The binder covers an exposed strand near the N-terminus of its target and the neighboring sheet face, which is rich in aromatic side chains. The target is a cyanophage baseplate Pam3 plug gp18 domain-containing protein from Enterobacterales, possibly a single domain of it.

Target sequence: MMATLYRLAVSSDPYQTMKVTVGDTKYQLSLRYNPVPTGGQWLVDITDAGISKALISGYALVCGVPVLKRTRLPFWLYLYDSSGNALNPFGGSDMGSRCILYLMDRSDDSD

Starting binder: SEEEDLKELDARLDKLSKLANVKLKYANGEKTRNDLIDMAHIFKIYFEDEGGRKGMSEEEIKEIEEEIAKVLAVVERIKANQ

A model of the two together, with the target as the first chain:
């Protein structure tokens, strides 16, 4: 199986959803911004869209490290700081601009 | 020129994709300057992860690492000309 690297189309909207198909499964990724912590925090929720089953809730999105890599999901995420400094998003406005979200499809490695 | 360097970057990313058997997908099918530059860095990150190298010989890994270095050298040329 060929691996695939996707750039996800994200914006600065403090709540946004998208659907991605990995292998034979459609997932819904929801991004939400929590302004309460100092500097704010972005979170991701993962749902199996075909059966409407929540798989991951409230997982922190931070720059410069694999996100969800140590799960059983057939993909992981990487929030890339385009300045090269691995700086997390400041407030809500950096999501989708300085910080770009990638999905690493590893469905061929799940076996 | 930057246009020539971006064409070289695109071509080298395509070669890298074939060498490593990794498909690269850009949002909305666009390959902007930033999309190409960012994908080069993302590929390096992916390949350095254990899963990106699985099942490859030492010779295959070296060939891909050399191509990644060439890709990143083009990126540095593009950035230096701003």
């Amino acid at each position: 199986m060929m691996a695939t690297l996707y750039r996800l189309a994200v914006s600065s909207d403090p709540y946004q959803t998208m659907k991605v198909t990995v292998g034979d499964t459609k997932y819904q990724l929801s991004l939400r911004y929590n302004p309460v912590p100092t500097g704010g925090q972005w979170l991701v929720d993962i749902t199996d869209a075909g059966i409407s089953k929540a798989l991951i809730s409230g997982y922190a999105l931070v720059c410069g490290v694999p996100v969800l890599k140590r799960t059983r999901l057939p993909f992981w995420l990487y929030l890339y700081d385009s300045s090269g400094n691995a700086l997390n998003p400041f407030g809500g406005s950096d999501m989708g601009s300085r910080c770009i979200l990638y999905l690493m499809d590893r469905s061929d490695d799940s076996d | 020129s930057e246009e020539e360097d971006l064409k070289e970057l695109d071509a080298r990313l395509d070669k890298l994709s074939k060498l490593a058997n990794v498909k690269l997908k850009y949002a909305n099918g666009e390959k902007t300057r930033n999309d190409l530059i960012d994908m080069a860095h993302i590929f390096k990150i992916y390949f350095e992860d254990e899963g990106g190298r699985k099942g490859m010989s030492e010779e295959e890994i070296k060939e891909i690492e050399e191509e990644i270095a060439k890709v990143l050298a083009v990126v540095e040329r593009i950035k230096a000309n701003q």

Binder residues 22–25 form a strand alongside target Ala3 to Arg7, while the binder's second helix lies across target Trp76, Tyr78, Tyr80, Tyr102 and Met104. Each mutant carries substitutions in the parent, the best binder so far. All structures and effects on binding are computed, and none has been tested by experiment.

## Mutant 1

In our computational screen, Lys23→Leu + Ile42→Asn + Asp49→Glu is predicted to weaken binding greatly. No reliable complex emerges. Putting a polar amide at position 42, against three target tyrosines and Met104, is a plausible cause, but the substitutions are not separated.

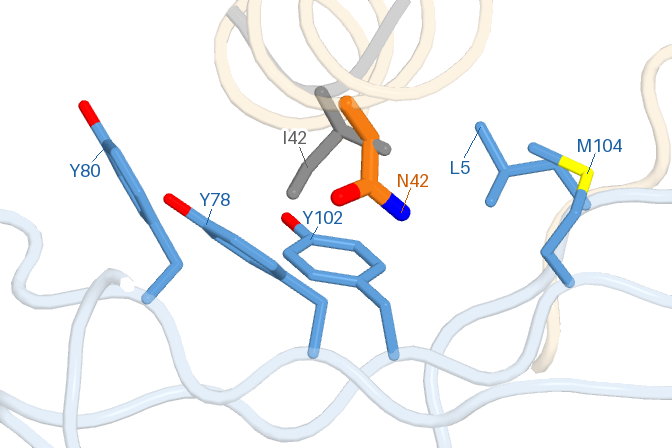
Ile42→Asn, with the old side chain gray, the new one orange, and target Leu5, Tyr78, Tyr80, Tyr102 and Met104 blue. These views use one predicted model apiece and draw its polar contacts as dashes; the text counts only contacts that most of the models share.

## Mutant 2

With Ile42→Thr alone, predicted binding suffers badly. Again the binder finds no convincing placement. Threonine keeps isoleucine's branching but is smaller and carries a hydroxyl, which this hydrophobic patch probably accommodates poorly.

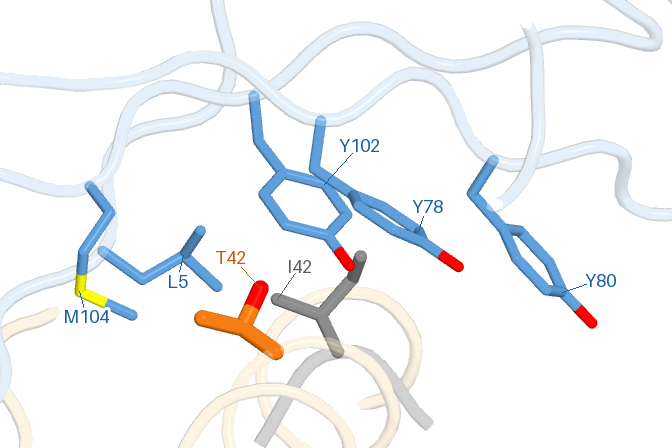
Ile42→Thr among target Tyr78, Tyr80, Tyr102 and Met104.

## Mutant 3

The Phe43→His + Ile45→Gln + Asp49→Leu mutant's modeled grip is far looser than the parent's. Its position is uncertain, but the substitutions make two hydrophobic helix residues polar and remove the acid paired with target Lys69. Any of these could contribute.

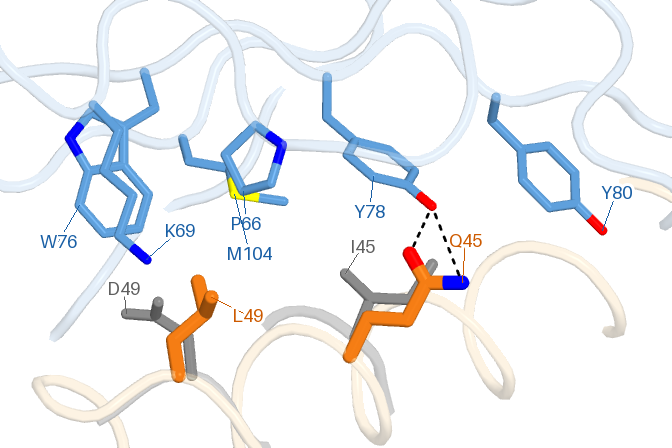
Ile45→Gln + Asp49→Leu near target Lys69, Trp76 and Tyr78.

## Mutant 4

Asp49→Glu is predicted to strengthen binding greatly, and this mutant becomes the parent. The longer acid keeps the salt bridge to target Lys69 and the contact with Trp76, and also reaches Pro66. Binder Glu50 now rests against target Trp76 and hydrogen-bonds to it, so the gain may reflect a better fit of this whole helix end.

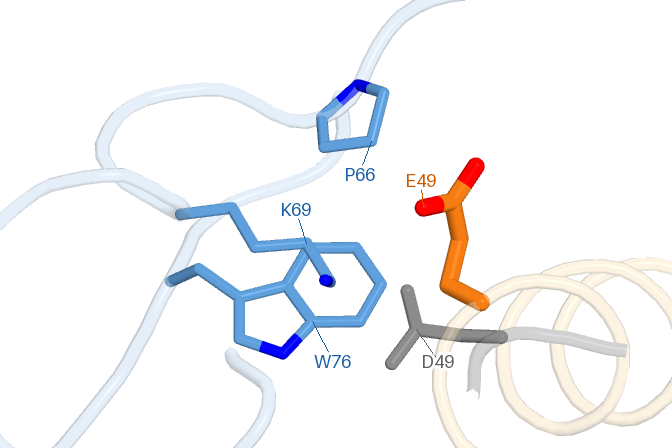
Asp49→Glu beside target Pro66, Lys69 and Trp76.

## Mutant 5

With Lys25→Leu + Tyr46→Asn + Glu50→His, computed binding suffers heavily. Leu25 preserves the strand contacts, making the helix the likelier culprit. Asn46 leaves target Ala3 and Leu5 for Met104, His50 lacks the hydrogen bond to target Trp76, and binder Glu49 loses packing against target Pro66 and Lys69.

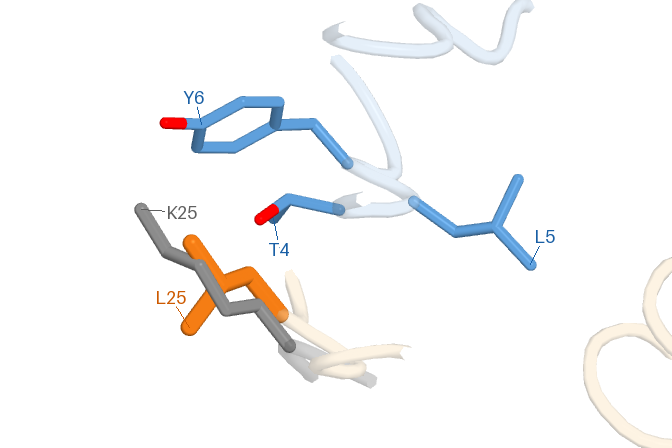
Lys25→Leu beside target Thr4, Leu5 and Tyr6.

## Mutant 6

The Asp38→Leu mutant's predicted grip is much looser than before. Aspartate lies against target Tyr80, whereas leucine settles among Leu5, Tyr78 and Tyr102. The binder moves and sheds contacts at positions 21–23, suggesting that a greasy residue here draws the helix out of place.

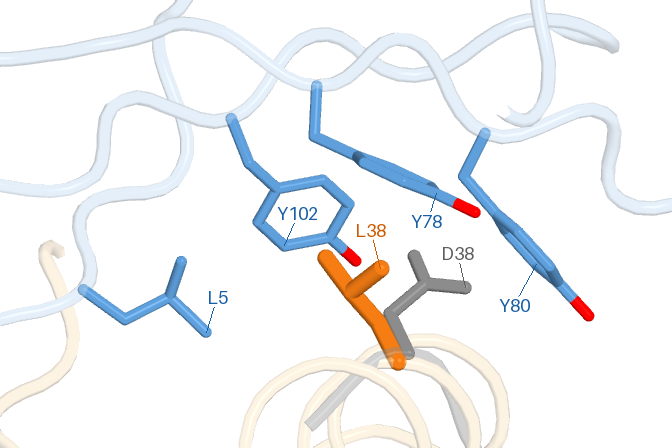
Asp38→Leu near target Leu5, Tyr78, Tyr80 and Tyr102, with the parent overlaid on the new pose.

## Mutant 7

Our screen predicts that Lys23→Arg + Lys25→Val + Glu50→Thr weakens binding sharply. The strand stays paired, but Thr50 loses the hydrogen bond to target Trp76, and binder Glu49 no longer nestles against target Pro66 and Lys69. The damage may therefore lie at the helix end.

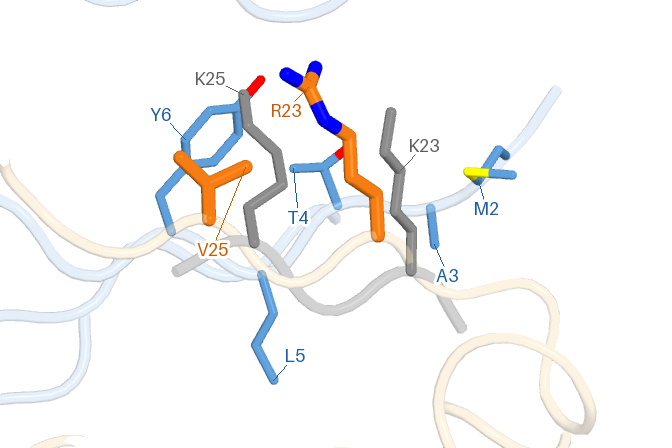
Lys23→Arg + Lys25→Val along target Met2 to Tyr6.

## Mutant 8

For Asn21→Tyr + Ala27→Gly + Asp38→Leu, predicted binding suffers. Leu38 again finds target Leu5, Tyr78 and Tyr102, and the binder shifts. Its strand slips two residues, pairing Lys23 with target Met1 and Lys25 with target Ala3.

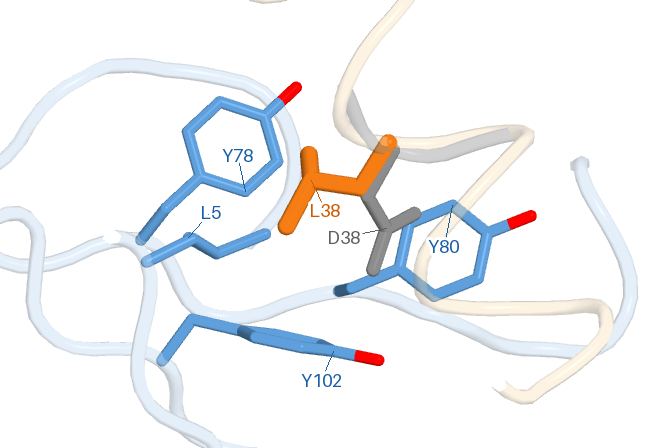
Asp38→Leu among target Leu5, Tyr78, Tyr80 and Tyr102, with the parent superimposed on the new pose.

## Mutant 9

The Asn34→Gln + Ile42→Val + Glu50→Tyr mutant's modeled grip is tighter, and all three substitutions carry forward. Val42 keeps target Tyr80 and Tyr102 while trading Tyr78 and Met104 for Leu5. Tyr50 reaches target Arg106 and Asp109, Gln34 grazes target Ser82, and binder Lys25 and Ala27 gain backbone hydrogen bonds to target Arg7. Credit cannot be divided, but valine is about threonine's size, which points to polarity as the problem in mutant 2.

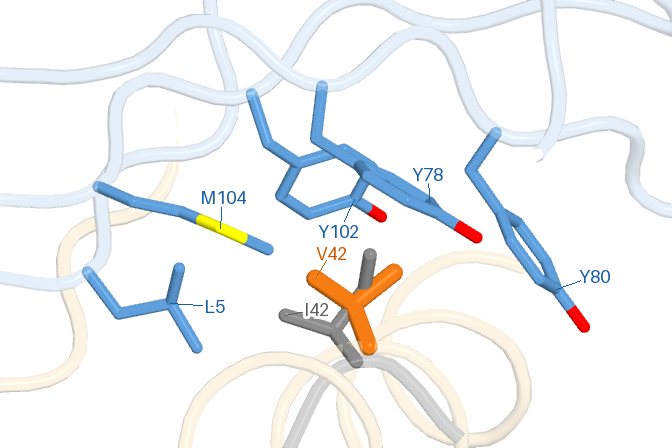
Ile42→Val among target Leu5, Tyr78, Tyr80, Tyr102 and Met104.

## Mutant 10

Tyr26→Phe + Asp38→Gln + Tyr46→Gln is predicted to weaken binding severely. Position 46 exchanges its contacts with target Leu5, Met104 and Asp105 for a hydrogen bond to Trp76, while Gln38 loses the bond to target Ser82. The strand slides toward target Met1, perhaps because both helix anchors have changed.

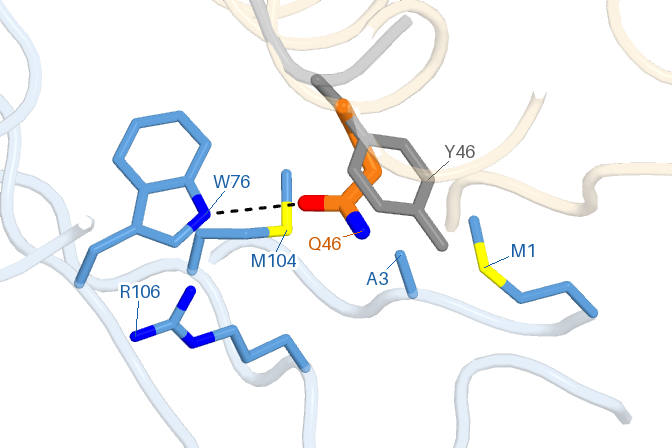
Tyr46→Gln near target Trp76 and Met104, with the parent overlaid on the new pose.

## Mutant 11

With Val42→Trp, expected binding suffers greatly. No dependable bound arrangement remains. Tryptophan is hydrophobic, but probably too large for the space valine occupies between target Leu5, Tyr80 and Tyr102.

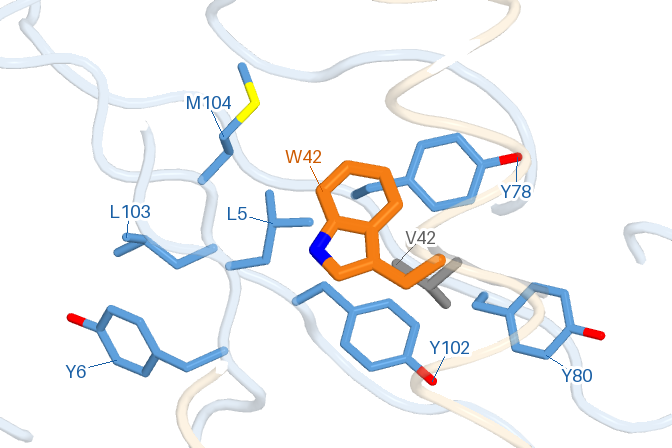
Val42→Trp among target Leu5, Tyr78, Tyr80 and Tyr102.

## Mutant 12

The Lys25→Tyr + Asp38→Met + Ile45→Phe mutant's computed grip is far looser. Met38 occupies much the same patch as leucine does, Phe45 extends to target Pro66 and Trp76, and Tyr25 pairs with target Ala3 and Leu5 instead of Leu5 and Arg7. The added hydrophobic contact apparently cannot offset the displacement.

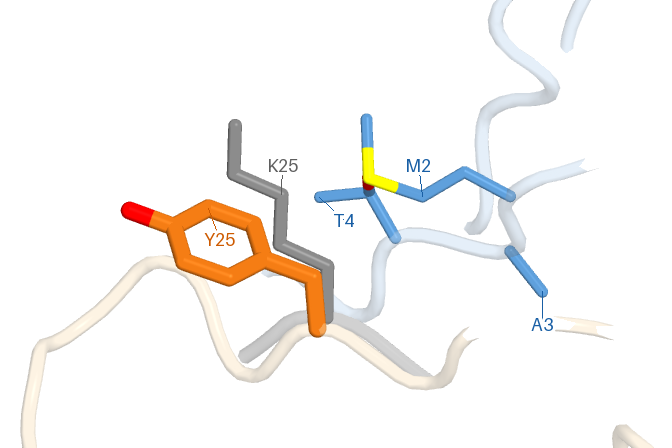
Lys25→Tyr beside target Met2, Ala3 and Thr4, with the parent superimposed on the new pose.

## Mutant 13

In our screen, Lys23→Arg + Lys25→Val + Ile61→Lys is predicted to strengthen binding, giving a new parent. Arg23 hydrogen-bonds to target Thr4, and Val25, whose branching suits a strand, touches target Thr4 and Tyr6. Lys61 makes no lasting target contact. The same strand substitutions appear in mutant 7, which casts suspicion on Glu50→Thr there, although the parents differ.

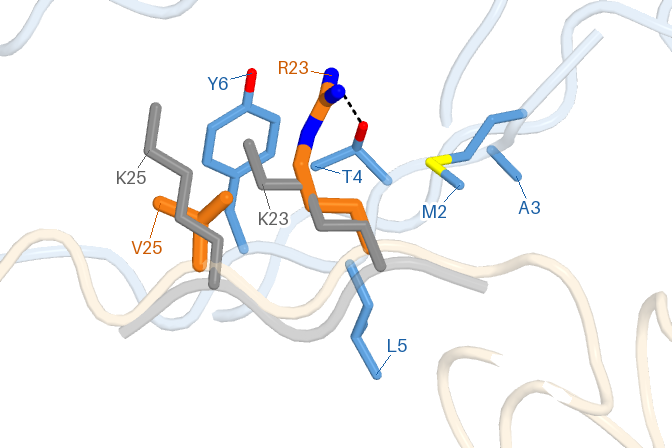
Lys23→Arg + Lys25→Val beside target Met2, Thr4 and Tyr6.

## Mutant 14

For Arg23→Glu + Leu24→Val + Ile45→Glu, modeled binding suffers severely. The binder cannot be placed with confidence. A charge against target Tyr78 and Tyr80 may be costly, as may disturbing the strand's contacts with target Thr4 and Leu5.

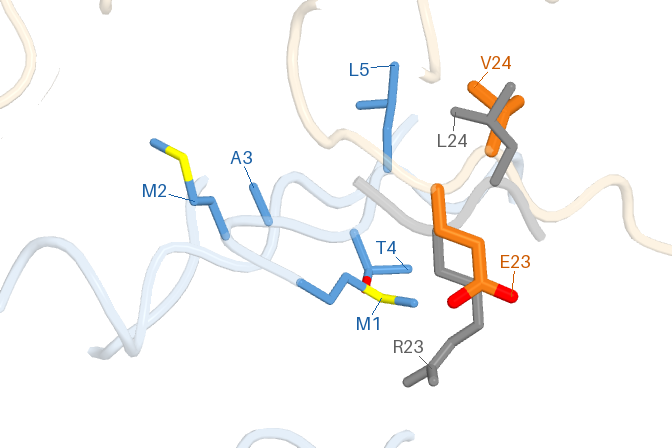
Arg23→Glu + Leu24→Val along target Met1 to Leu5.

## Mutant 15

The Glu49→Asp mutant's predicted grip is about as tight as before, and the parent keeps glutamate. Both acids pair with target Lys69 and touch Trp76. Contact with target Pro66 disappears, as do links from binder Tyr50 and Arg53 to target Asp108, at little apparent cost. Glutamate's advantage in mutant 4 thus seems to depend on its surroundings.

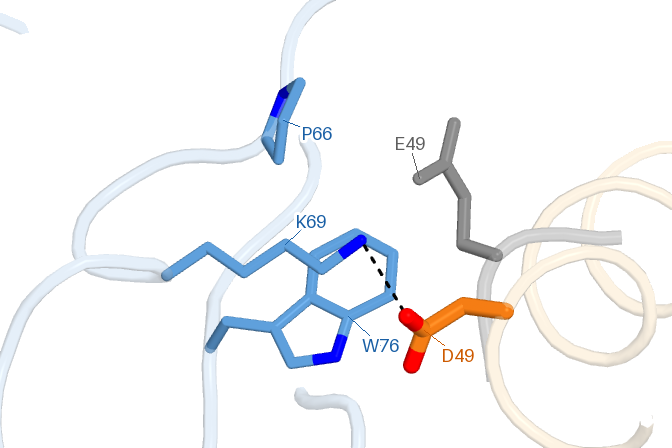
Glu49→Asp beside target Pro66, Lys69 and Trp76.

## Mutant 16

Val22→Thr + Asp38→Asn + Glu60→Arg is predicted to weaken binding greatly. Thr22 still touches target Ala3, Asn38 still bonds to target Ser82, and Arg60 has no stable target partner. Binder Ala27 loses its backbone bond to target Arg7 and some packing changes, but the contacts do not explain so large a drop.

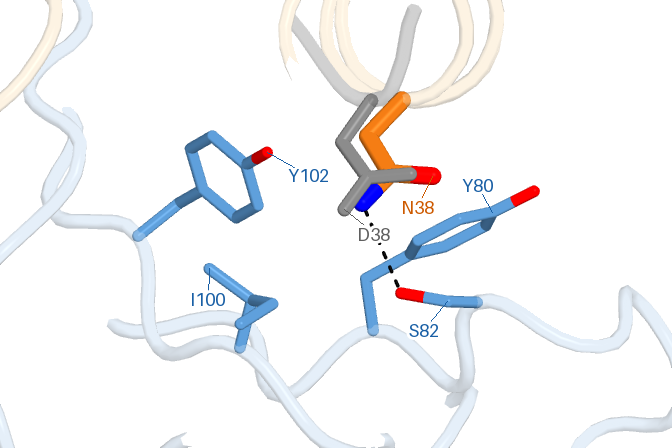
Asp38→Asn near target Tyr80, Ser82, Ile100 and Tyr102.

## Mutant 17

With Tyr26→Phe + Asp35→Met + Asp38→Glu, computed binding suffers. Glu38 takes over the salt bridge to target Arg7 from position 35 and bonds to target Tyr102 instead of Ser82. Binder His41 loses its hydrogen bond to target Tyr80. The rearranged polar network appears to be a poorer fit.

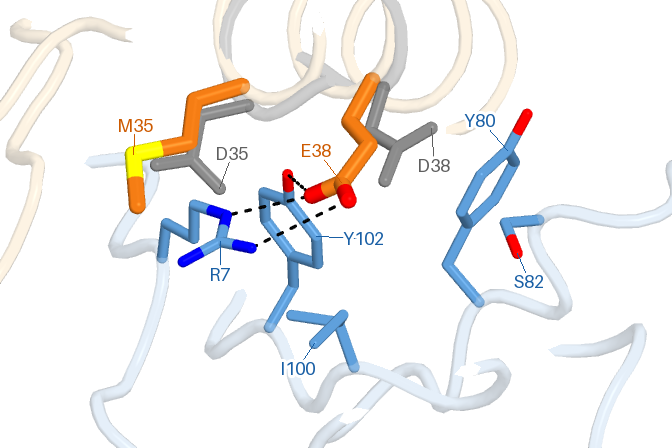
Asp35→Met + Asp38→Glu near target Arg7, Tyr80, Ser82 and Tyr102.

## Mutant 18

The Asn21→Val + Met39→Tyr + Glu49→Tyr mutant's expected grip is looser than the parent's. Tyr39 adds hydrogen bonds to the target backbone at Leu5 and Arg7. These may be outweighed by losing position 21's backbone bond to target Ala3 and position 49's salt bridge to target Lys69.

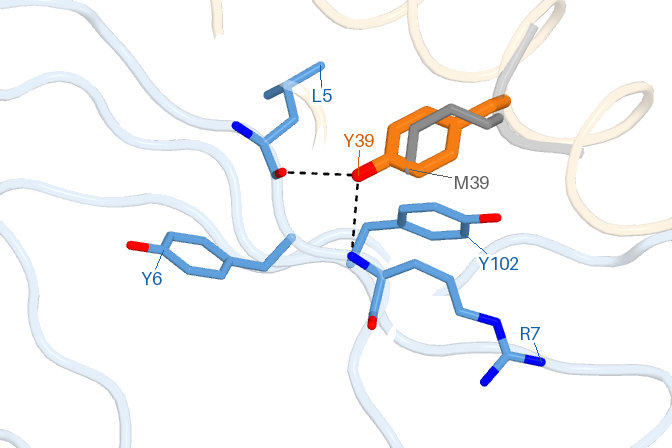
Met39→Tyr beside target Leu5, Tyr6, Arg7 and Tyr102.

## What the predictions favor

The best design is mutant 13, predicted to bind far better than the start, with a confidently modeled interface. It carries Lys23→Arg + Lys25→Val + Asn34→Gln + Ile42→Val + Asp49→Glu + Glu50→Tyr + Ile61→Lys.

Final binder: SEEEDLKELDARLDKLSKLANVRLVYANGEKTRQDLIDMAHVFKIYFEEYGGRKGMSEEEKKEIEEEIAKVLAVVERIKANQ

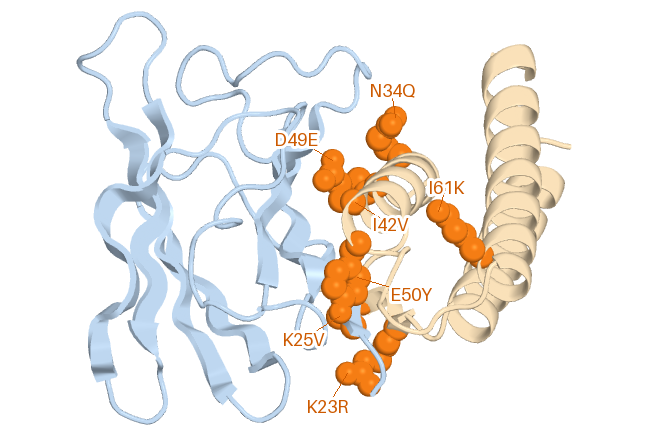
The final complex, with the target pale blue, the binder pale orange and side chains that differ from the start as orange spheres.

The predictions favor a binder whose backbone at positions 21, 23, 25 and 27 pairs with target Ala3, Leu5 and Arg7. Arg23 and Val25 suit this edge, though neither is tested alone.

On the helix, they favor a compact nonpolar residue, valine or isoleucine, at 42. Around it, the best design has His41 and Ile45 against target Tyr80, Tyr46 against target Leu5 and Met104, and Tyr50 reaching the target's C-terminal loop. Acids flank this core: Asp35 for target Arg7, Asp38 for target Ser82, and glutamate or aspartate at 49 for target Lys69. Outside positions 38, 42 and 49, these preferences rest on contacts and combined substitutions.

The models argue against polar or bulky residues at 42 and against changes that shift the strand's pairing. They also discourage replacing Asp38: every mutant that does so fares worse, and those with leucine, methionine or glutamine there displace the binder.